# A minibinder against a Lactonifactor DUF2313 protein

The binder covers a mixed surface on a DUF2313 domain-containing protein from Lactonifactor. Strands, loops and short stretches of helix meet there, placing a run of largely hydrophobic side chains among several positively charged ones. An 86-residue minibinder lies across this surface, using two helices and the loop between them.

Target sequence: MAITIVQRQKLLQQVERVLHVPGNFTKEILEMALVLDCAMEKEELEDTVIELVKTLKGHGQVFRNVRLNVLWWKADGRVESTVAAMPRLMMSAFYQGFEPVKEKKTLEKLAGYLKMYYARSKLIIVVTNGEYEIRDQDQAKRNGEPFLKRKFLLWRKREVYNYRETLLLE

Starting binder sequence: QSAEELLDDVRQMLAEERELARRGRFRELRQAKRDLRVLFARNGYGGTSEAQFKRRASRDPNLQEIYDAIKKQYPRNFAEAFRIPQ

Predicted starting complex, target first:
């Protein structure tokens, strides 16, 4: 499952738009959050994240100095956070012990969580296979107001969506 | 992976180690240290002694920066960062 050239270009264009910087980033530390949808199967998640990290690291120097929060999205309104250097996401050991969790969960509660605890992040990427729900469209819109065209990207099935576009998918 | 790319990865991994140690997250710290050893092994430095690495660093500024960063964080046990992982 390899990312196409077109998919890569779209991803990188959206990353640049969200960060408001050219492809050559400066020496500033990038505050970043990576949300991992635990409804995905282990191999699917690992392959998707490795491809994503390779793509980001190959694009710009900004990803050379990242403060990364990895958020394991296991349940509705909850994540388990960990500190991880970006290179560790390239290692199979990082995914050791991961088991898929098929609990139904909602975008609106995730957005509320991210607004509450990760507003400082300059880039938030949610990696998902799309099994989450939007049960309350108005709440999803309210909770995601800070993210409508900035900070937030959904990476679903090798396609990238900003938050506004994400609301339209459901 | 180039030496410049390796330097960037090493800096991030060492910063993570410092943060995990600061938070007292020692099981995660052990895993992060193992992953650093894996990183070096994948780049051809597994089992390298401090003297061997220092000789290579004299010819490559990026390797010299890696040497300095590892020496600062592993001052008495430089070679531990390069021990071949299990």
């Amino acid at each position: 499952m390899a990312i196409t050239i077109v998919q890569r270009q779209k991803l990188l264009q959206q990353v640049e738009r969200v960060l408001h910087v050219p492809g050559n980033f400066t020496k500033e530390i990038l505050e970043m959050a990576l949300v991992l949808d635990c409804a995905m199967e282990k191999e699917e998640l690992e392959d998707t994240v490795i491809e994503l990290v390779k793509t980001l690291k190959g694009h710009g120097q900004v990803f050379r100095n990242v403060r990364l929060n990895v958020l394991w999205w296991k349940a509705d309104g909850r994540v388990e956070s960990t500190v991880a250097a970006m290179p560790r996401l390239m290692m199979s050991a990082f995914y050791q012990g991961f088991e898929p969790v098929k609990e139904k969960k909602t975008l609106e509660k995730l957005a509320g969580y991210l607004k509450m605890y990760y507003a400082r992040s300059k880039l938030i990427i949610v990696v998902t296979n799309g099994e989450y729900e939007i049960r309350d469209q108005d709440q999803a819109k309210r909770n995601g107001e800070p993210f409508l065209k900035r900070k937030f990207l959904l990476w679903r099935k090798r396609e990238v969506y900003n938050y506004r576009e994400t609301l339209l998918l459901e | 992976q180039s030496a410049e790319e390796l330097l960037d990865d090493v800096r991030q991994m060492l910063a993570e180690e410092r943060e995990l140690a600061r938070r007292g997250r020692f099981r995660e710290l052990r895993q992060a240290k193992r992953d650093l050893r894996v990183l070096f092994a994948r780049n051809g430095y597994g089992g390298t002694s401090e003297a061997q690495f220092k000789r290579r660093a004299s010819r490559d500024p990026n390797l010299q920066e890696i040497y300095d960063a590892i020496k600062k964080q592993y001052p008495r046990n430089f070679a531990e960062a390069f021990r071949i992982p299990q």

All structures and binding outcomes here are computed, not measured.

At the start, binder helix 1 sets Glu4 and Asp8 against target Arg64, and Asp9 against target Lys57. Its Gln12, Met13 and Glu16 lie along the target stretch from Val83 to Arg88. On binder helix 2, Glu28 hydrogen-bonds to target Thr82, while Ala32 and Asp35 meet target Arg88. Every change below is made in the binder, and each variant is compared with the parent, meaning the best design so far.

## The rim of the interface

In silico, p.Arg25Phe should lower affinity for the target. Arg25, in the binder's loop, only grazes target Ser81 and Thr82, and phenylalanine finds no lasting contact. The hydrogen bond from binder Glu28 to target Thr82 also disappears. An aromatic ring seems poorly suited to this polar edge, and the parent stays.

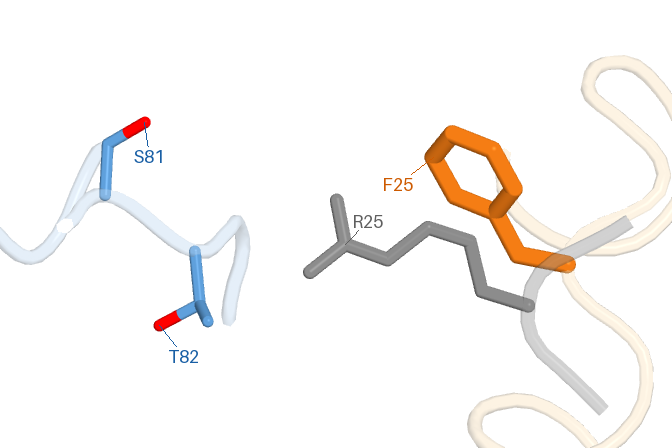
The p.Arg25Phe change near target Ser81 and Thr82, with the old side chain in gray, the new one in orange and target residues in blue. Only one of the repeated predictions is pictured each time, with dashes for its possible hydrogen bonds; the text follows the consensus of the predictions, so the two can differ.

By the model's reckoning, the p.Ala15Arg variant is a stronger binder than the parent. Ala15 on helix 1 makes no consistent contact. Arginine reaches target Ile29 and hydrogen-bonds to target Asn65 and the backbone of Val66. These additions may outweigh the nearby positive charge of target Arg67 in this setting. The variant becomes the parent.

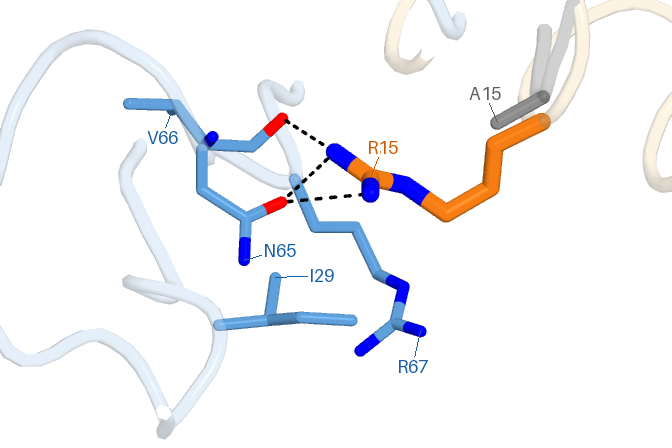
The p.Ala15Arg change with target Ile29, Asn65, Val66 and Arg67.

For p.Arg42Phe, the predicted verdict on binding is much worsened. Arg42 on helix 2 merely brushes target Met90, Met91 and Ser92, and the ring does not settle against any of them. So little contact is lost that it cannot explain the size of the drop. Arg42 is retained.

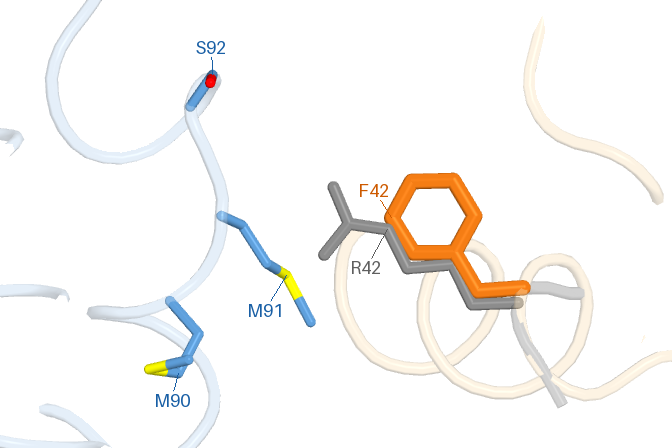
The p.Arg42Phe change near target Met90, Met91 and Ser92.

## The surface around target Arg64 and Arg88

If p.Asp8Gly and p.Glu16Arg are introduced together, binding is expected to weaken. On helix 1, Gly8 gives up the salt bridge to target Arg64 and scarcely touches it. Arg16 still lies against target Val83 and Ala84 and trades a backbone hydrogen bond at Ala85 for one at Val83, but a salt bridge to target Arg88 becomes a meeting of like charges.

Binder Gln12 also switches backbone partners, and binder Met13 leaves target Arg88. Charge repulsion or glycine's poor helix propensity could contribute, but the two changes cannot be separated. Neither is kept.

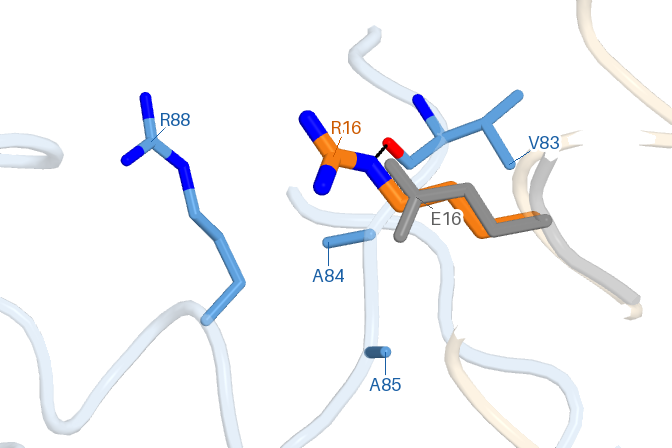
The p.Glu16Arg change with target Val83, Ala84, Ala85 and Arg88.

The variant with p.Glu4Gln and p.Leu39Tyr, set against the parent, is predicted to be a stronger binder. In this parent, Glu4 on helix 1 has only a glancing contact with target Arg64, as does its replacement. On helix 2, Tyr39 rests against target Met91, which leucine hardly reaches.

Binder Leu20 also comes to lie on target Val83, and binder Arg25 gains a hydrogen bond to the backbone of target Ser81. Methionine is a good partner for an aromatic ring, but neither change is tested alone, so the credit belongs to the pair. Both pass into the new parent.

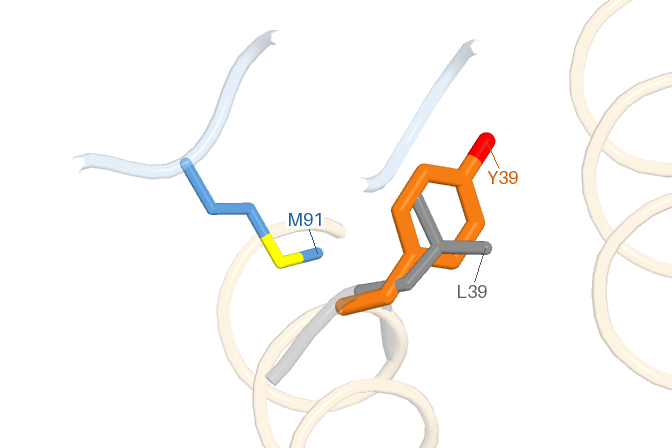
The p.Leu39Tyr change beside target Met91.

The model says p.Ala32Asp greatly weakens the interface with the target. Ala32 on helix 2 sits against target Arg88, so an acid might look like a natural partner. With aspartate, however, the binder cannot be placed reliably, and no new contacts can be read. The site may be too tight for a carboxylate, or binder Asp35 may be too close in charge and space. Alanine stays.

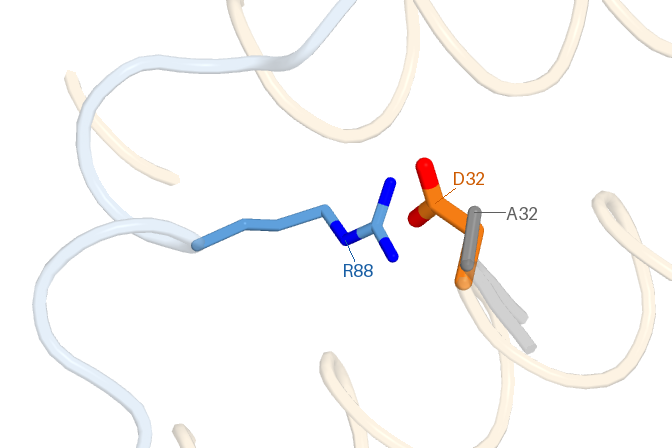
The p.Ala32Asp change and target Arg88.

In silico, p.Met13Ile should sharply lower affinity. Met13 on helix 1 spans target Ala85, Pro87 and Arg88. Isoleucine keeps Ala85 and Pro87 but loses Arg88, and binder Leu20 comes away from target Val83. Both residues are hydrophobic, so shape is the likely issue: isoleucine branches near the backbone and lacks methionine's flexible reach. The parent is unchanged.

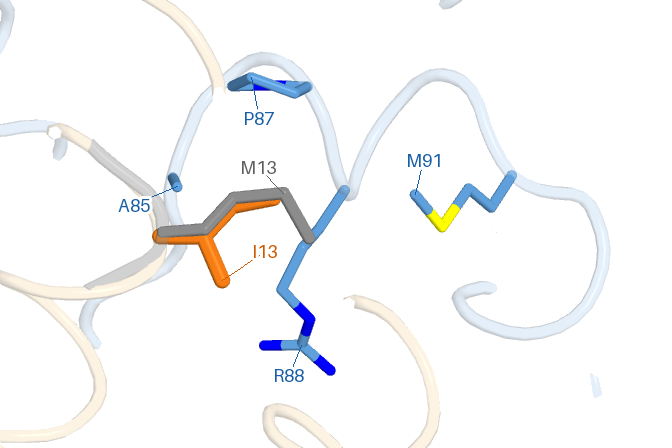
The p.Met13Ile change with target Ala85, Pro87, Arg88 and Met91.

## The binder's loop and the middle of helix 1

By the model's reckoning, the p.Arg25Gln variant is about as good a binder as the parent. Arginine's hydrogen bond to the backbone of target Ser81 gives way to one from glutamine to target Thr82. Binder Glu28 loses its own bond to Thr82, and binder Gln12 leaves target Pro87. Unlike phenylalanine, either polar side chain can hydrogen-bond along this edge, which may explain the tolerance. Arg25 remains.

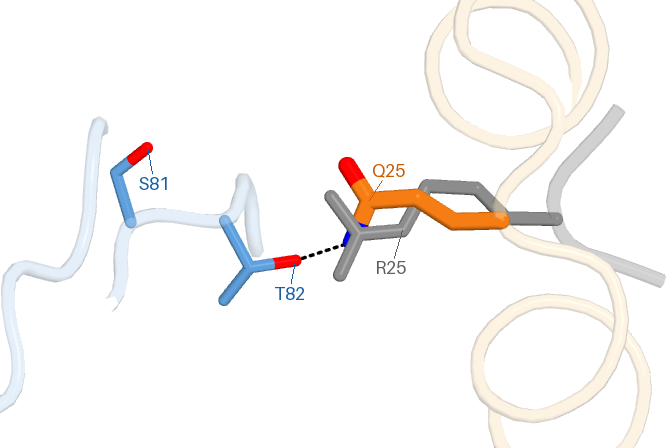
The p.Arg25Gln change with target Ser81 and Thr82.

For p.Arg15Leu with p.Glu28Gln, the computed verdict on binding is steady. Leu15 abandons target Ile29, Asn65 and Val66 and leans on target Arg67, which now forms a salt bridge with binder Glu19. Gln28 only skims target Thr82, where glutamate makes a hydrogen bond, and binder Gln12 loses its bond to the backbone of target Arg64. Gains and losses may cancel, and the pair is not adopted.

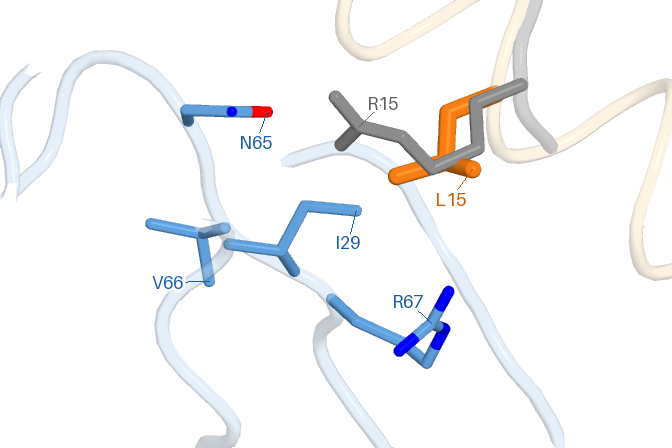
The p.Arg15Leu change with target Ile29, Asn65, Val66 and Arg67.

If p.Arg15Ala restores the original residue, binding is expected to stay about the same. Arginine's contacts with target Ile29, Asn65 and Val66 vanish, and alanine replaces none of them. The earlier benefit thus seems to depend on the background. With Gln4 and Tyr39 in the binder, these contacts appear dispensable, although the parent keeps Arg15.

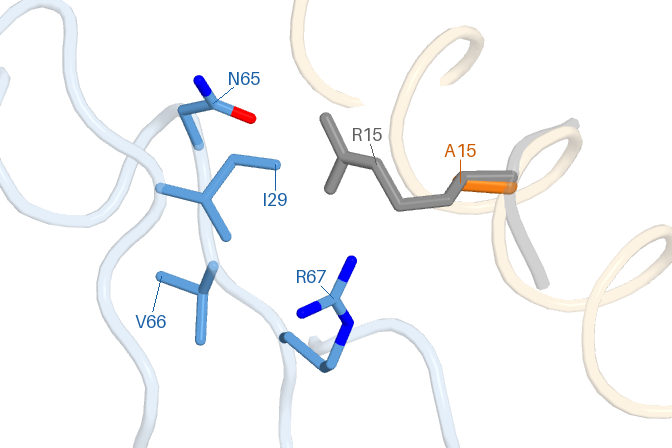
The p.Arg15Ala change near target Ile29, Asn65, Val66 and Arg67.

The variant with p.Met13Ser and p.Arg25Gly, set against the parent, is predicted to be a far weaker binder. Ser13 loses target Pro87 and Arg88 and only just reaches Ala85. Gly25 loses the hydrogen bond to target Ser81, while binder Gln12 shifts from target Pro87 to Ala85. The result agrees with the sensitivity of position 13 to isoleucine, though a more flexible loop could also contribute. Both changes are dropped.

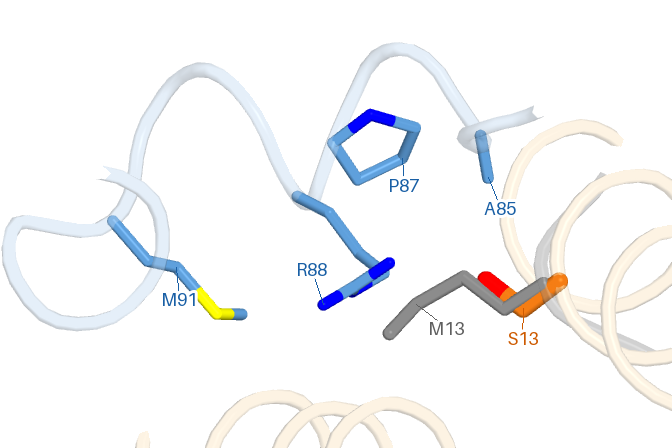
The p.Met13Ser change with target Ala85, Pro87, Arg88 and Met91.

## Along the two helices

The model says p.Asp9Glu with p.Arg23Tyr weakens the interface. On helix 1, Glu9 preserves aspartate's salt bridge to target Lys57 and its contact with Pro87. Tyr23 loses arginine's light touch on target Asn69 and Val83.

Elsewhere, binder Gln12, Met13 and Glu19 release target Pro87, Arg88 and Val83, respectively. New contacts from binder Gln4 to target Arg64 and binder Glu19 to target Arg67 apparently fail to compensate. Either change could be responsible, and the parent stands.

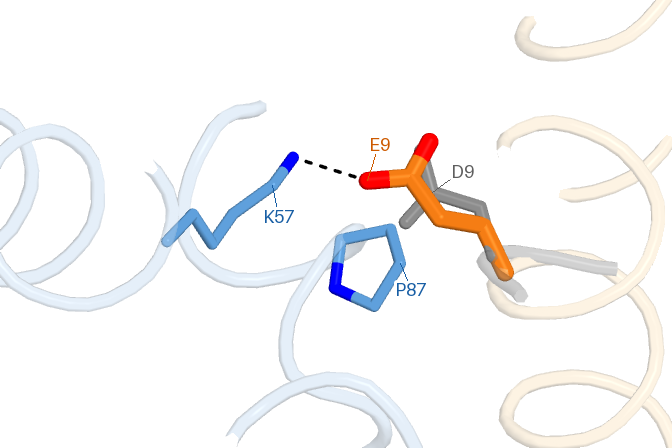
The p.Asp9Glu change with target Lys57 and Pro87.

In silico, p.Gln31Phe should not appreciably alter affinity. Both side chains at this helix 2 position make only passing contact with target Arg88, while binder Arg34 now lies near that like charge. A ring can stack against arginine, but this one gains no firm contact. Gln31 stays.

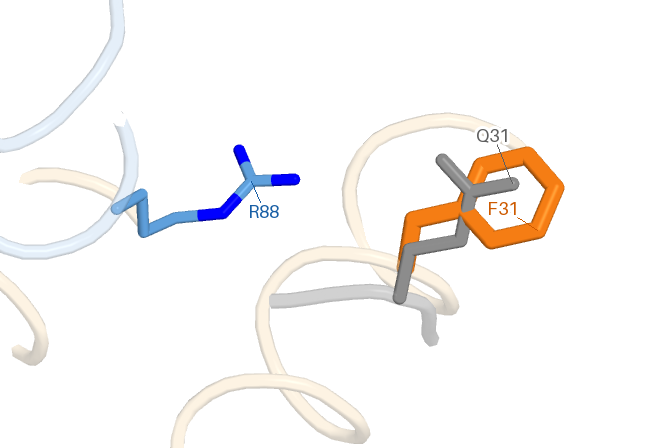
The p.Gln31Phe change near target Arg88.

By the model's reckoning, the p.Arg23Ala variant is a much weaker binder than the parent. The faint contacts with target Asn69 and Val83 go, and binder Leu20 also loses Val83, although binder Glu19 pairs with target Arg67. The tyrosine variant likewise loses a neighboring contact with Val83, so Arg23 may help seat this end of helix 1. Its direct contacts alone do not explain so large an effect. Arginine is retained.

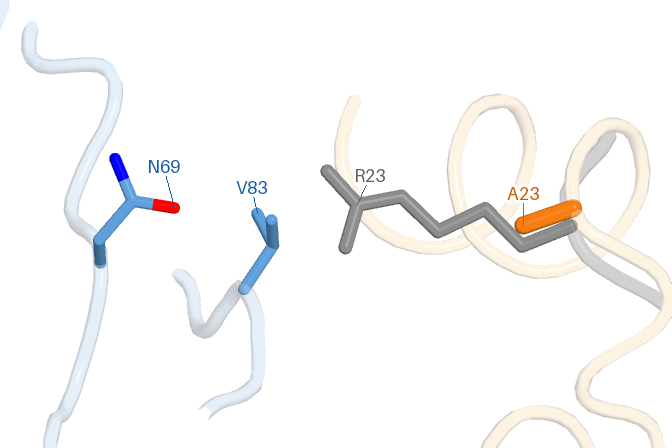
The p.Arg23Ala change near target Asn69 and Val83.

For p.Ala21Arg, the predicted verdict on binding is steady. Neither residue at this helix 1 position engages the target, which probably explains why added length and charge matter so little. The change is not carried forward.

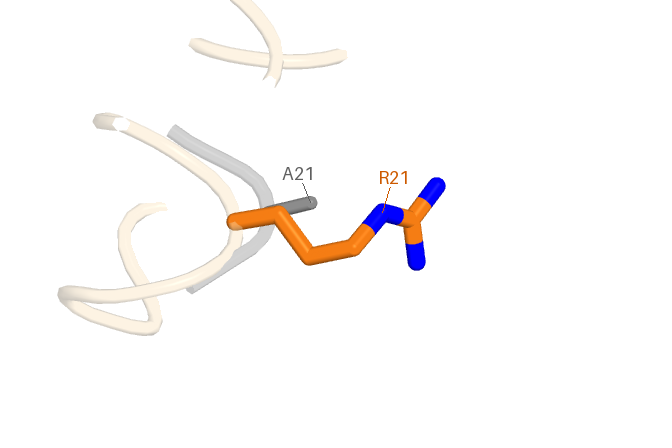
The p.Ala21Arg change, with no target residue close enough to be drawn.

If p.Glu16Ser is introduced, binding is expected to improve. Glutamate lies across target Val83, Ala84, Ala85 and Arg88, with a hydrogen bond to the Ala85 backbone and a salt bridge to Arg88. Serine touches only Ala84.

Other contacts rearrange: binder Glu5 forms a salt bridge with target Arg64, and binder Tyr39 reaches target Pro87. Binder Gln12 moves from target Pro87 to Ala85, while binder Met13 leaves target Arg88. A small residue may let the helices settle more favorably than a long, charged one does. The change is kept.

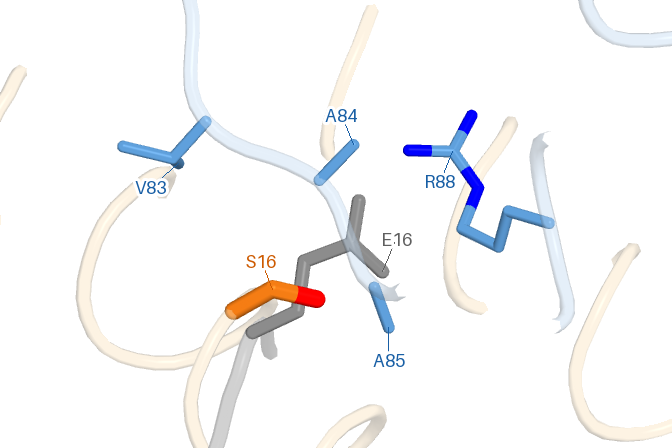
The p.Glu16Ser change with target Val83, Ala84, Ala85 and Arg88.

## The assembled interface

The best design carries p.Glu4Gln, p.Ala15Arg, p.Glu16Ser and p.Leu39Tyr. It is predicted to bind far better than the starting design, and its interface is modelled with confidence.

Final binder sequence: QSAQELLDDVRQMLRSERELARRGRFRELRQAKRDLRVYFARNGYGGTSEAQFKRRASRDPNLQEIYDAIKKQYPRNFAEAFRIPQ

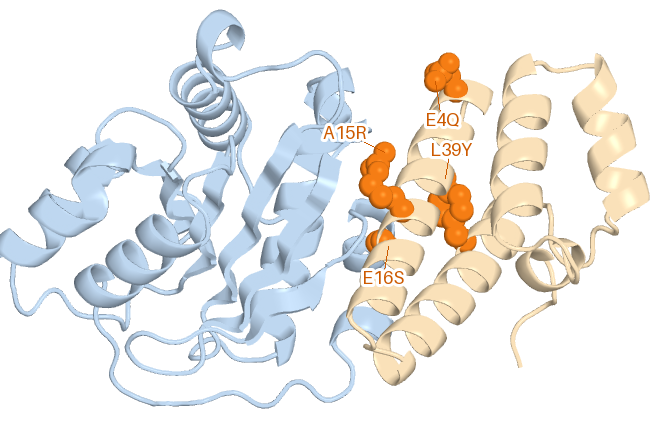
The whole final complex, with the target in pale blue, the binder in pale orange and side chains that differ from the start as orange spheres.

The predictions favor a binder fitted closely to the target stretch from Val83 to Met91. At its center, they favor flexible, hydrophobic methionine at binder position 13 over target Ala85 and Pro87, small serine at 16 beside target Ala84, and alanine at 32 against target Arg88. Binder Glu19 and Leu20 cover target Val83. Binder Tyr39 covers target Pro87 and Met91, though its predicted benefit is seen only together with Gln4.

Around this center, the modelled interface pairs binder acids with target bases: Glu5 with Arg64, Asp9 with Lys57 and Asp35 with Arg88. Binder Gln12 hydrogen-bonds to the target backbone. The predictions also favor a hydrogen-bonding side chain at binder position 25 and keeping arginine at 23 and 42, despite their sparse contacts. Binder positions 21 and 31 accept the changes tried, as does 15 in the later background.

The predictions argue against isoleucine at binder position 13, aspartate at 32, alanine at 23 and phenylalanine at 25 or 42. Serine at 13 and arginine at 16 are also suspect, though each appears only in a pair. On this surface, they favor a good fit over placing an acid beside every target arginine.